The binder covers one face of a helix, together with neighbouring loop and strand residues, on a Bet v I/Major latex protein domain-containing protein from the 50 kb inversion clade. Alanine, glycine and aliphatic side chains form the middle of this surface, with lysines, an arginine and glutamates around them.

Target sequence: MIMGVVTQEYATPVAVPPTRLFKAMALDFHNLFPKIVEQIKSIEIIEGNGGPGTIKKLTLIEGDITEYKLHRVDEIDEARFVYNFSAIEGSDWGETLEKVSFESQLVEGSNGGSIRKVRVQFFTKGDTTISEKELKAWQAKVEGLVKIVERFLLANPDY

Starting minibinder, 63 residues: QKVKFTKEDLEEILGVPLELIEEVVDDDDDDEADIFLKAFDYYSSNGDYDMAERLFSYFFSNN

Backbone model:
């Protein structure tokens, strides 16, 4: 079995402070996202308490199909705004992926906002390749999710 | 079934006005992700959250 690694890196400005964004995207991820992202039906903590080693089961609706993902928290550091996790299992992966590693860190941006720095590593199986178009589509999906969170935080200052 | 996210999808399925398509999605080399992000950012920035959500749902379901 040949196992490859495809790496994607990017940074996204977000119009809310890192403290608020980190709460939404990391600390409160499992409670918030099902409420504000229509495609996410639920996120259940099935092992752990939110720290490293925590396993979260995401139930997703994609068109008419229900899918799932298992996420493992690898690192969470509120002081540095670091949230690293791995998707370790996916119902739609078949023989294409071993895992997907997600690393993020928030830093202060302009006008009191944030810059969300991201590195994603796709650990592939066999002769699986990931095209540039597929990488861009993946990034666009995540940036859309971040935009939805941004809108929620701006509309809910007491959150 | 997956469906491409094209300028035709914007107009015919999602109802995006032609003049907006020509203004915002103006690069012939734009792929599906470029088209989505440009349209999504436009409607989000202008406060049309219903259209922004329709765009996201369509893109998410097909990509």
């Amino acid at each position: 079995m040949i196992m490859g690694v495809v790496t994607q890196e990017y940074a996204t400005p977000v119009a809310v402070p890192p403290t608020r964004l980190f709460k939404a995207m990391a600390l409160d991820f499992h409670n918030l996202f099902p409420k504000i992202v229509e495609q996410i039906k639920s996120i259940e903590i099935i092992e752990g308490n939110g720290g490293p080693g925590t396993i979260k089961k995401l139930t997703l609706i994609e068109g008419d199909i229900t899918e799932y993902k298992l996420h493992r928290v690898d690192e969470i550091d509120e002081a540095r705004f670091v949230y690293n996790f791995s998707a370790i299992e996916g119902s739609d992966w078949g023989e294409t992926l071993e895992k997907v590693s997600f690393e993020s860190q928030l830093v202060e941006g302009s006008n009191g906002g944030s810059i969300r720095k991201v590195r994603v590593q796709f650990f592939t199986k066999g002769d699986t390749t990931i095209s540039e178009k597929e990488l861009k589509a993946w990034q666009a999906k995540v940036e859309g999710l971040v935009k939805i969170v941004e809108r929620f935080l701006l509309a809910n200052p007491d959150y | 079934q997956k469906v491409k996210f094209t300028k035709e999808d914007l107009e015919e399925i999602l109802g995006v006005p032609l003049e907006l398509i020509e203004e915002v999605v103006d690069d012939d080399d734009d792929d599906e992700a470029d088209i989505f992000l440009k349209a999504f950012d436009y409607y989000s920035s202008n406060g049309d959250y219903d259209m922004a959500e329709r765009l996201f749902s369509y893109f998410f379901s097909n990509n």

Structures and outcomes alike come from computational prediction, and none is measured in an assay. Each step changes binder residues in the parent, the best design so far, and is judged against it.

The first step is A33→F + D34→W + Y49→K + N63→Q. In the parent, A33 rests against target K136, D34 forms a salt bridge with that lysine, Y49 lies against target R151, and N63 makes a backbone hydrogen bond to target K141. The set is predicted to impair binding severely and is dropped. The variant cannot be placed reliably. A lost salt bridge, added bulk and a positive charge near the arginine are all possible causes.

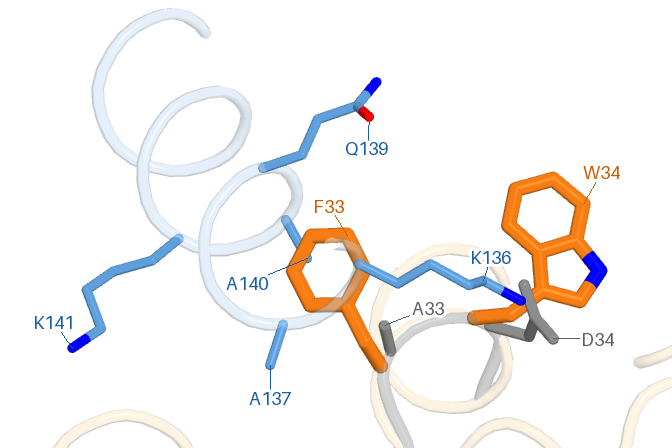
A33→F and D34→W overlaid on the parent's pose near target K136, A137 and A140, with old side chains gray, new ones orange and target residues blue. Only one of the repeated predictions is pictured each time, with dashes for its possible hydrogen bonds; a bond that most other predictions lack is treated as absent in the text.

Next, F56→Q replaces a ring in binder helix 4 that sits against target Q39, G144, L145 and I148. Predicted affinity is far lower, and F56 stays. No dependable binding geometry emerges. Glutamine probably cannot cover this largely nonpolar patch as phenylalanine does, and its amide is costly to bury.

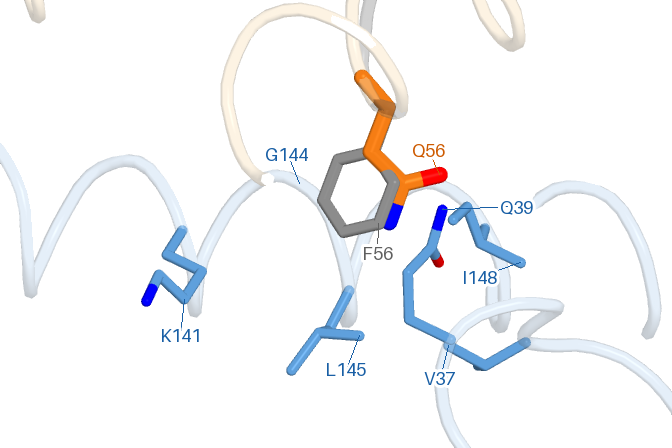
F56→Q overlaid on the parent's pose, with target Q39, G144, L145 and I148.

E53→D shortens an acidic side chain that forms a salt bridge with target R151. This is predicted to improve binding, and the variant becomes the parent. D53 keeps the bridge, although it lies near the like charge of target E38. Elsewhere, binder Q1 and V3 gain contacts with target E134, and binder S61 with target E62. The shorter side chain may let the binder settle more closely while preserving the charge pair.

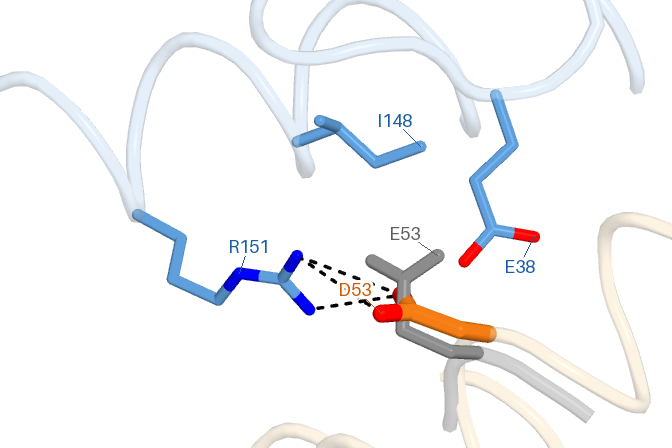
E53→D with target E38, I148 and R151.

F40→G removes a ring in binder helix 3 that lies over target G144 and K147. Computed binding goes down sharply, so the change is discarded. The binder's position becomes uncertain. A target glycine leaves room for a large partner, and losing that cover is a likely cost; glycine may also destabilize the binder's helix.

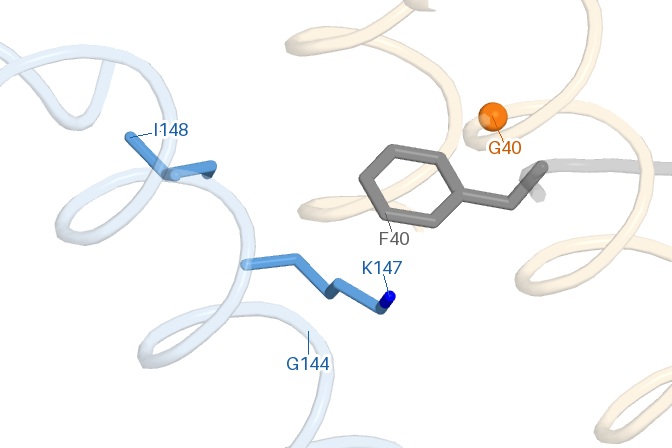
F40→G with target G144, K147 and I148.

F56→E puts an acid in place of the ring that meets target Q39, G144, L145 and I148. It is expected to hurt badly, and the parent stands. There is no trustworthy pose to inspect. As with glutamine, a polar group seems ill suited to this patch, and burying a charge is generally costlier still.

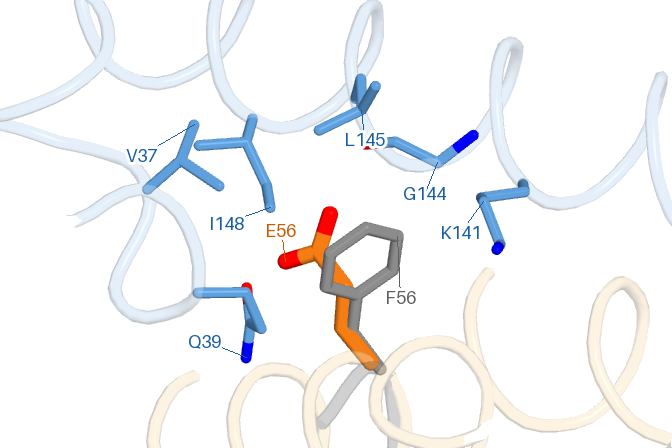
F56→E overlaid on the parent's pose, with target Q39, G144, L145 and I148.

The following step is F36→L + L37→Y + F59→Y + S61→N. Binder F36 and L37 both touch target A140, F59 spans target A137, A140 and K141, and S61 contacts target E62 while hydrogen bonding to the backbone of target G63. The combination is predicted to be very harmful and is set aside. Its contacts cannot be assigned with confidence. Reshaping three side chains around one alanine may spoil a close fit, but no single change can be blamed.

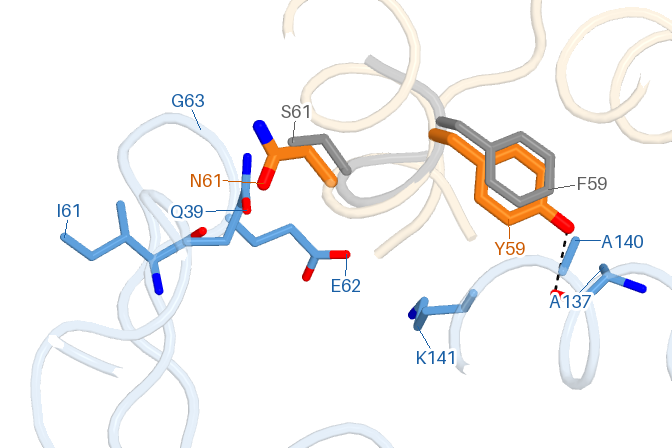
F59→Y and S61→N with target E62, G63, A137, A140 and K141.

F36→Y adds a hydroxyl to a ring resting on target A140. Predicted affinity is much lower, and phenylalanine is retained. The tyrosine still touches the same alanine, so the contacts do not explain the loss. One possibility is that the hydroxyl lacks room or a hydrogen-bond partner.

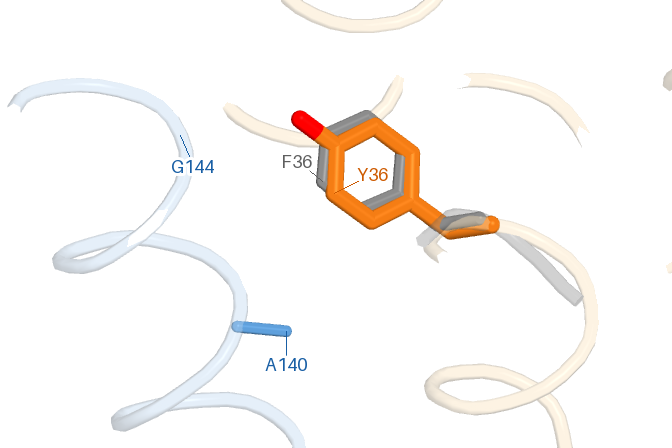
F36→Y with target A140 and G144.

D31→E + E32→D + A33→E + Y49→N alters both ends of the site. Binder D31 touches target K133 and forms a salt bridge with target K136, E32 grazes the former lysine, A33 meets the latter, and Y49 lies on target R151. Computed binding goes down steeply, and the parent is unchanged. E31 loses its bridge, E33 lies against target K136, A137 and A140, and N49 keeps the arginine contact. New salt bridges join binder D32 to target K133 and binder D41 to target K147, but binder Q1 and V3 lose their hold on target E134. These losses, or a carboxylate beside the alanines, may outweigh the new pairs.

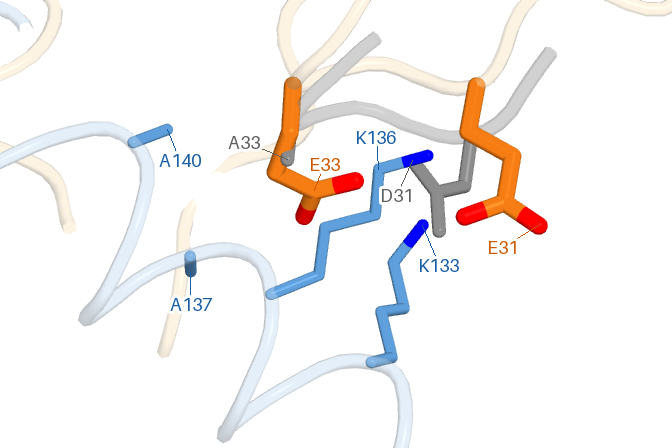
A33→E and D31→E with target K133, K136, A137 and A140.

Next comes V3→Q + Y49→E + F56→L + N63→D. Binder V3 touches target K133, E134 and A137, Y49 meets target R151, F56 covers the patch around target G144, and N63 has its backbone hydrogen bond to target K141. Together the changes are predicted to impair binding greatly, and none is kept. The modelled complex has no reliable arrangement. Leucine may be too small to replace the ring at position 56, although the accompanying changes prevent a firm conclusion.

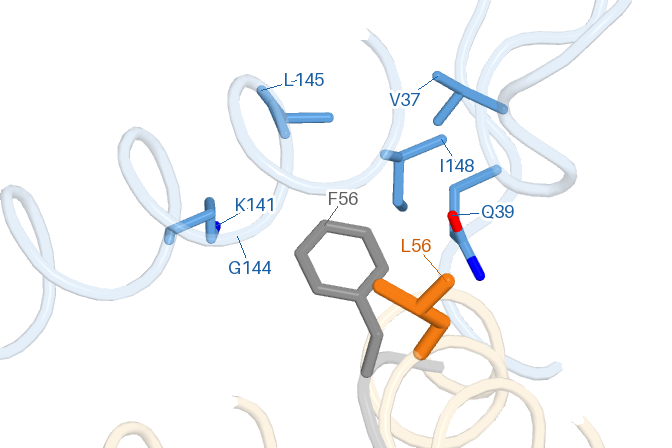
F56→L overlaid on the parent's pose, with target Q39, G144, L145 and I148.

N63→S shrinks the binder's last residue, which makes a backbone hydrogen bond to target K141. The change is expected to help and is carried forward. Serine preserves that bond, while binder S61 stops resting against target E62. These contacts offer no clear reason for the gain.

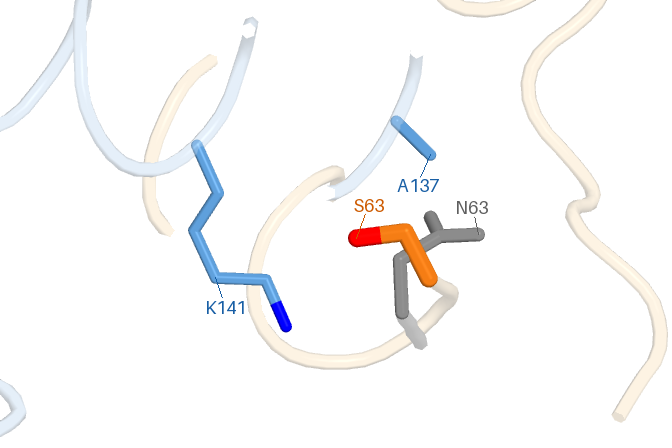
N63→S with target A137 and K141.

The next step is L10→I + L37→N + S44→N + F60→W. Binder L10 and S44 have no consistent contact with the target, L37 touches target A140, and F60 lies against target Q39 and E62. Predicted affinity is higher, and all four enter the parent. W60 keeps the old ring's partners, also reaches target K141 and L145, and hydrogen bonds to the backbone of target I61. N44 hydrogen bonds to target R151, while N37 only brushes the alanine. Binder F40 loses contact with target G144, and binder S57 its hydrogen bond to target Q39. The larger indole, with its NH donor, and the new bond to the arginine plausibly outweigh these losses, but neither is tested alone.

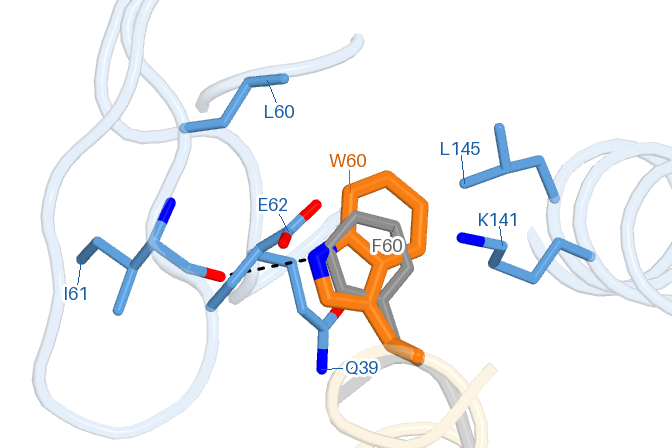
F60→W with target Q39, I61, E62, K141 and L145.

Q1→N + V3→D + D31→Y + S61→D follows. Binder Q1 makes a backbone hydrogen bond to target E134, V3 touches target E134 and A137, D31 pairs with target K136, and S61 bonds to the backbone of target G63. This set is predicted to be harmful and is not adopted. N1 has no lasting contact, D3 forms a salt bridge with target K133, Y31 lies along target E132, K133 and K136, and D61 keeps the backbone bond. Losing the N-terminal contacts or the charge pair at position 31 may be responsible.

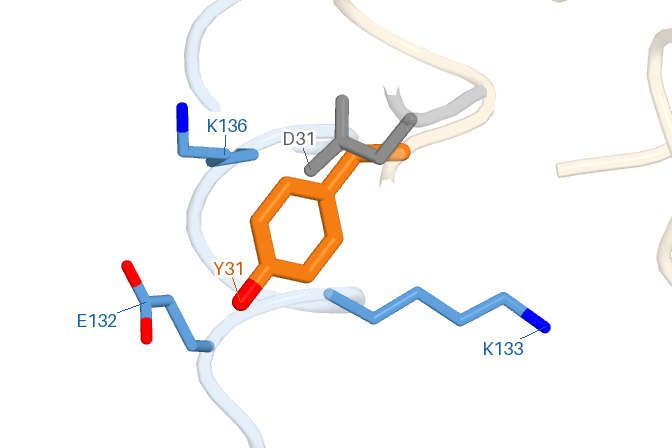
D31→Y with target E132, K133 and K136.

D34→E lengthens another acid paired with target K136. Computed binding is essentially unchanged, and the parent keeps D34. Glutamate maintains the salt bridge, although binder D31 no longer lies against the lysine. The flexible lysine can probably accommodate either length.

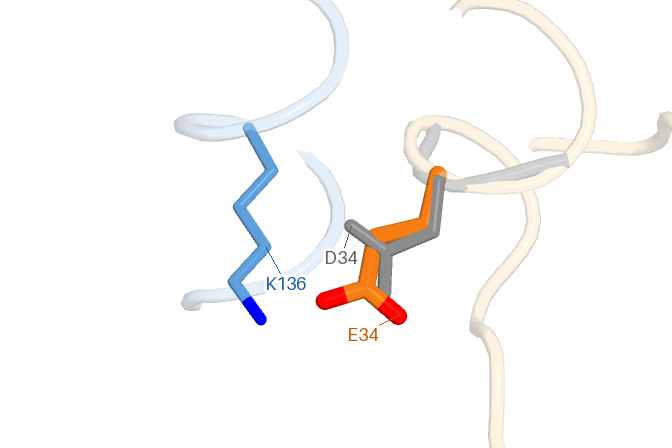
D34→E with target K136.

D53→Q neutralizes the residue that bridges to target R151 and sits near target E38. It is expected to hurt, so aspartate remains. Glutamine rests against target E38 and binder S57 regains its bond to target Q39, but the salt bridge is gone. Attraction to the arginine apparently matters more than relief from the nearby like charge.

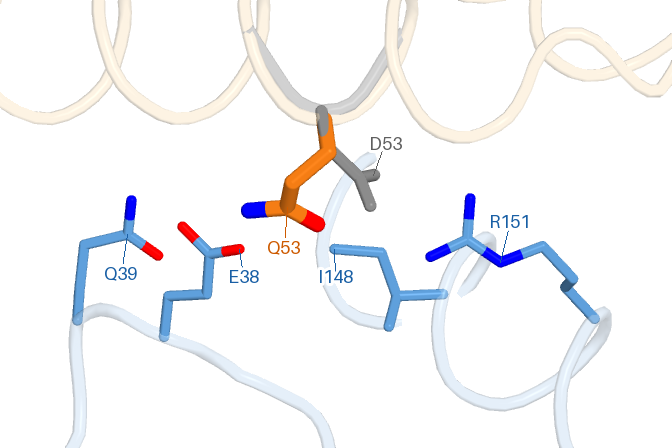
D53→Q with target E38, Q39, I148 and R151.

Y49→Q exchanges the ring lying on target R151 for an amide. The change is predicted to be harmless, but brings no gain and is not retained. Glutamine touches the same arginine, suggesting that this contact does not require an aromatic side chain.

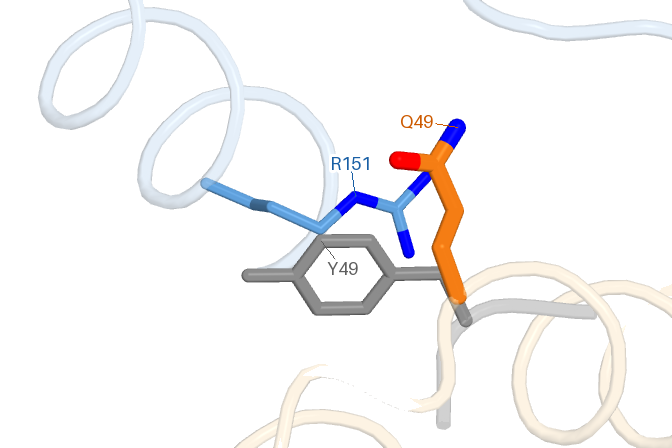
Y49→Q with target R151.

S61→R replaces a serine that hydrogen bonds to the backbone of target G63. Predicted affinity stays about level, and the parent stands. Arginine only skims target E62 and G63, while binder W60 gains a hydrogen bond to target E62. The serine's bond may be worth little, or the new one may compensate.

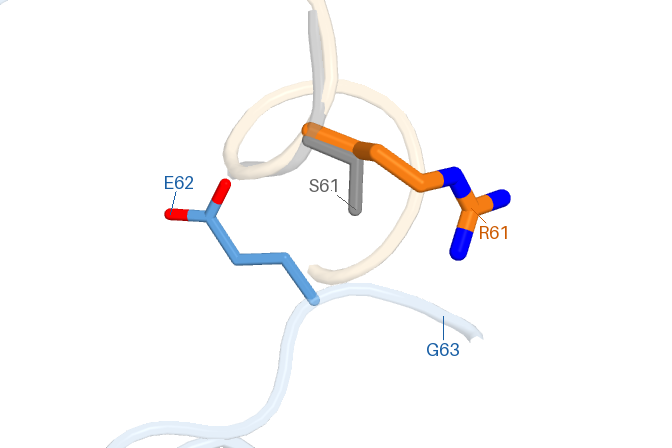
S61→R with target E62 and G63.

S57→A removes the hydroxyl from a residue in marginal contact with target Q39. Computed binding hardly moves, and serine is kept. Alanine makes the same faint contact, which suggests that the hydroxyl contributes little in this parent.

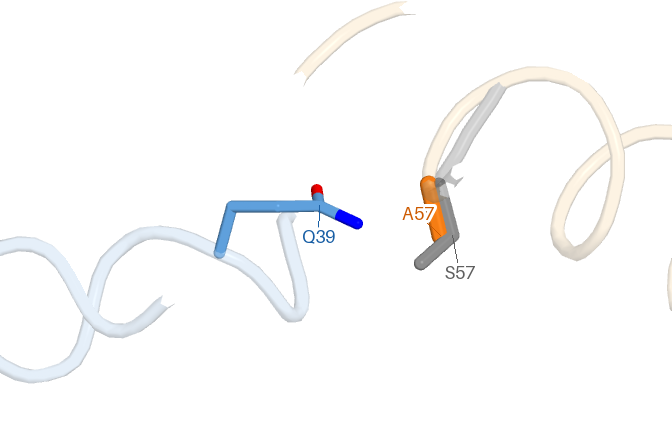
S57→A with target Q39.

The best design overall carries L10→I + L37→N + S44→N + E53→D + F60→W + N63→S. Its interface is modelled with confidence, and its predicted affinity is far higher than that of the starting design.

Final sequence: QKVKFTKEDIEEILGVPLELIEEVVDDDDDDEADIFNKAFDYYNSNGDYDMADRLFSYFWSNS

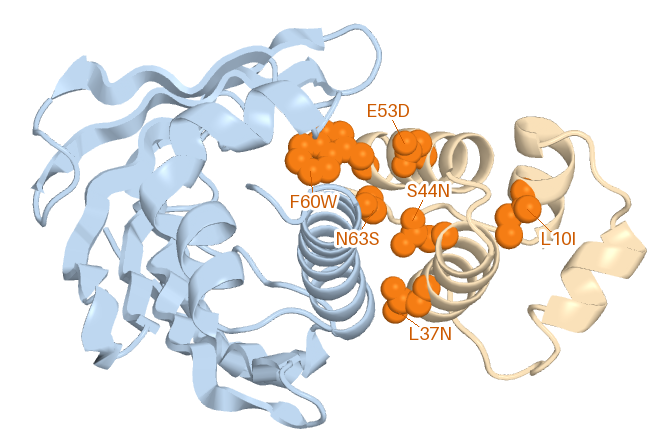
The final complex, with the target pale blue, the binder pale orange and side chains that differ from the start as orange spheres.

The predictions favor a binder that lays aromatic rings over the small and nonpolar residues of the target helix. Single changes support phenylalanine at binder positions 36, 40 and 56. Binder F59 and W60 extend this cover, with the tryptophan also bonding to the adjacent target strand, though evidence for both comes from combined changes. Around the rings, the favored design pairs acids with basic residues: binder D31 and D34 with target K136, binder E32 with target K133, and binder D41 with target K147. Opposite target R151, position 53 does best as aspartate among the residues tried, and binder N44 adds a hydrogen bond. Serine is preferred to asparagine at position 63, while positions 34, 49, 57 and 61 each tolerate the single change tried. The predictions argue against a polar residue at 56, glycine at 40, tyrosine at 36 and loss of the charge at 53.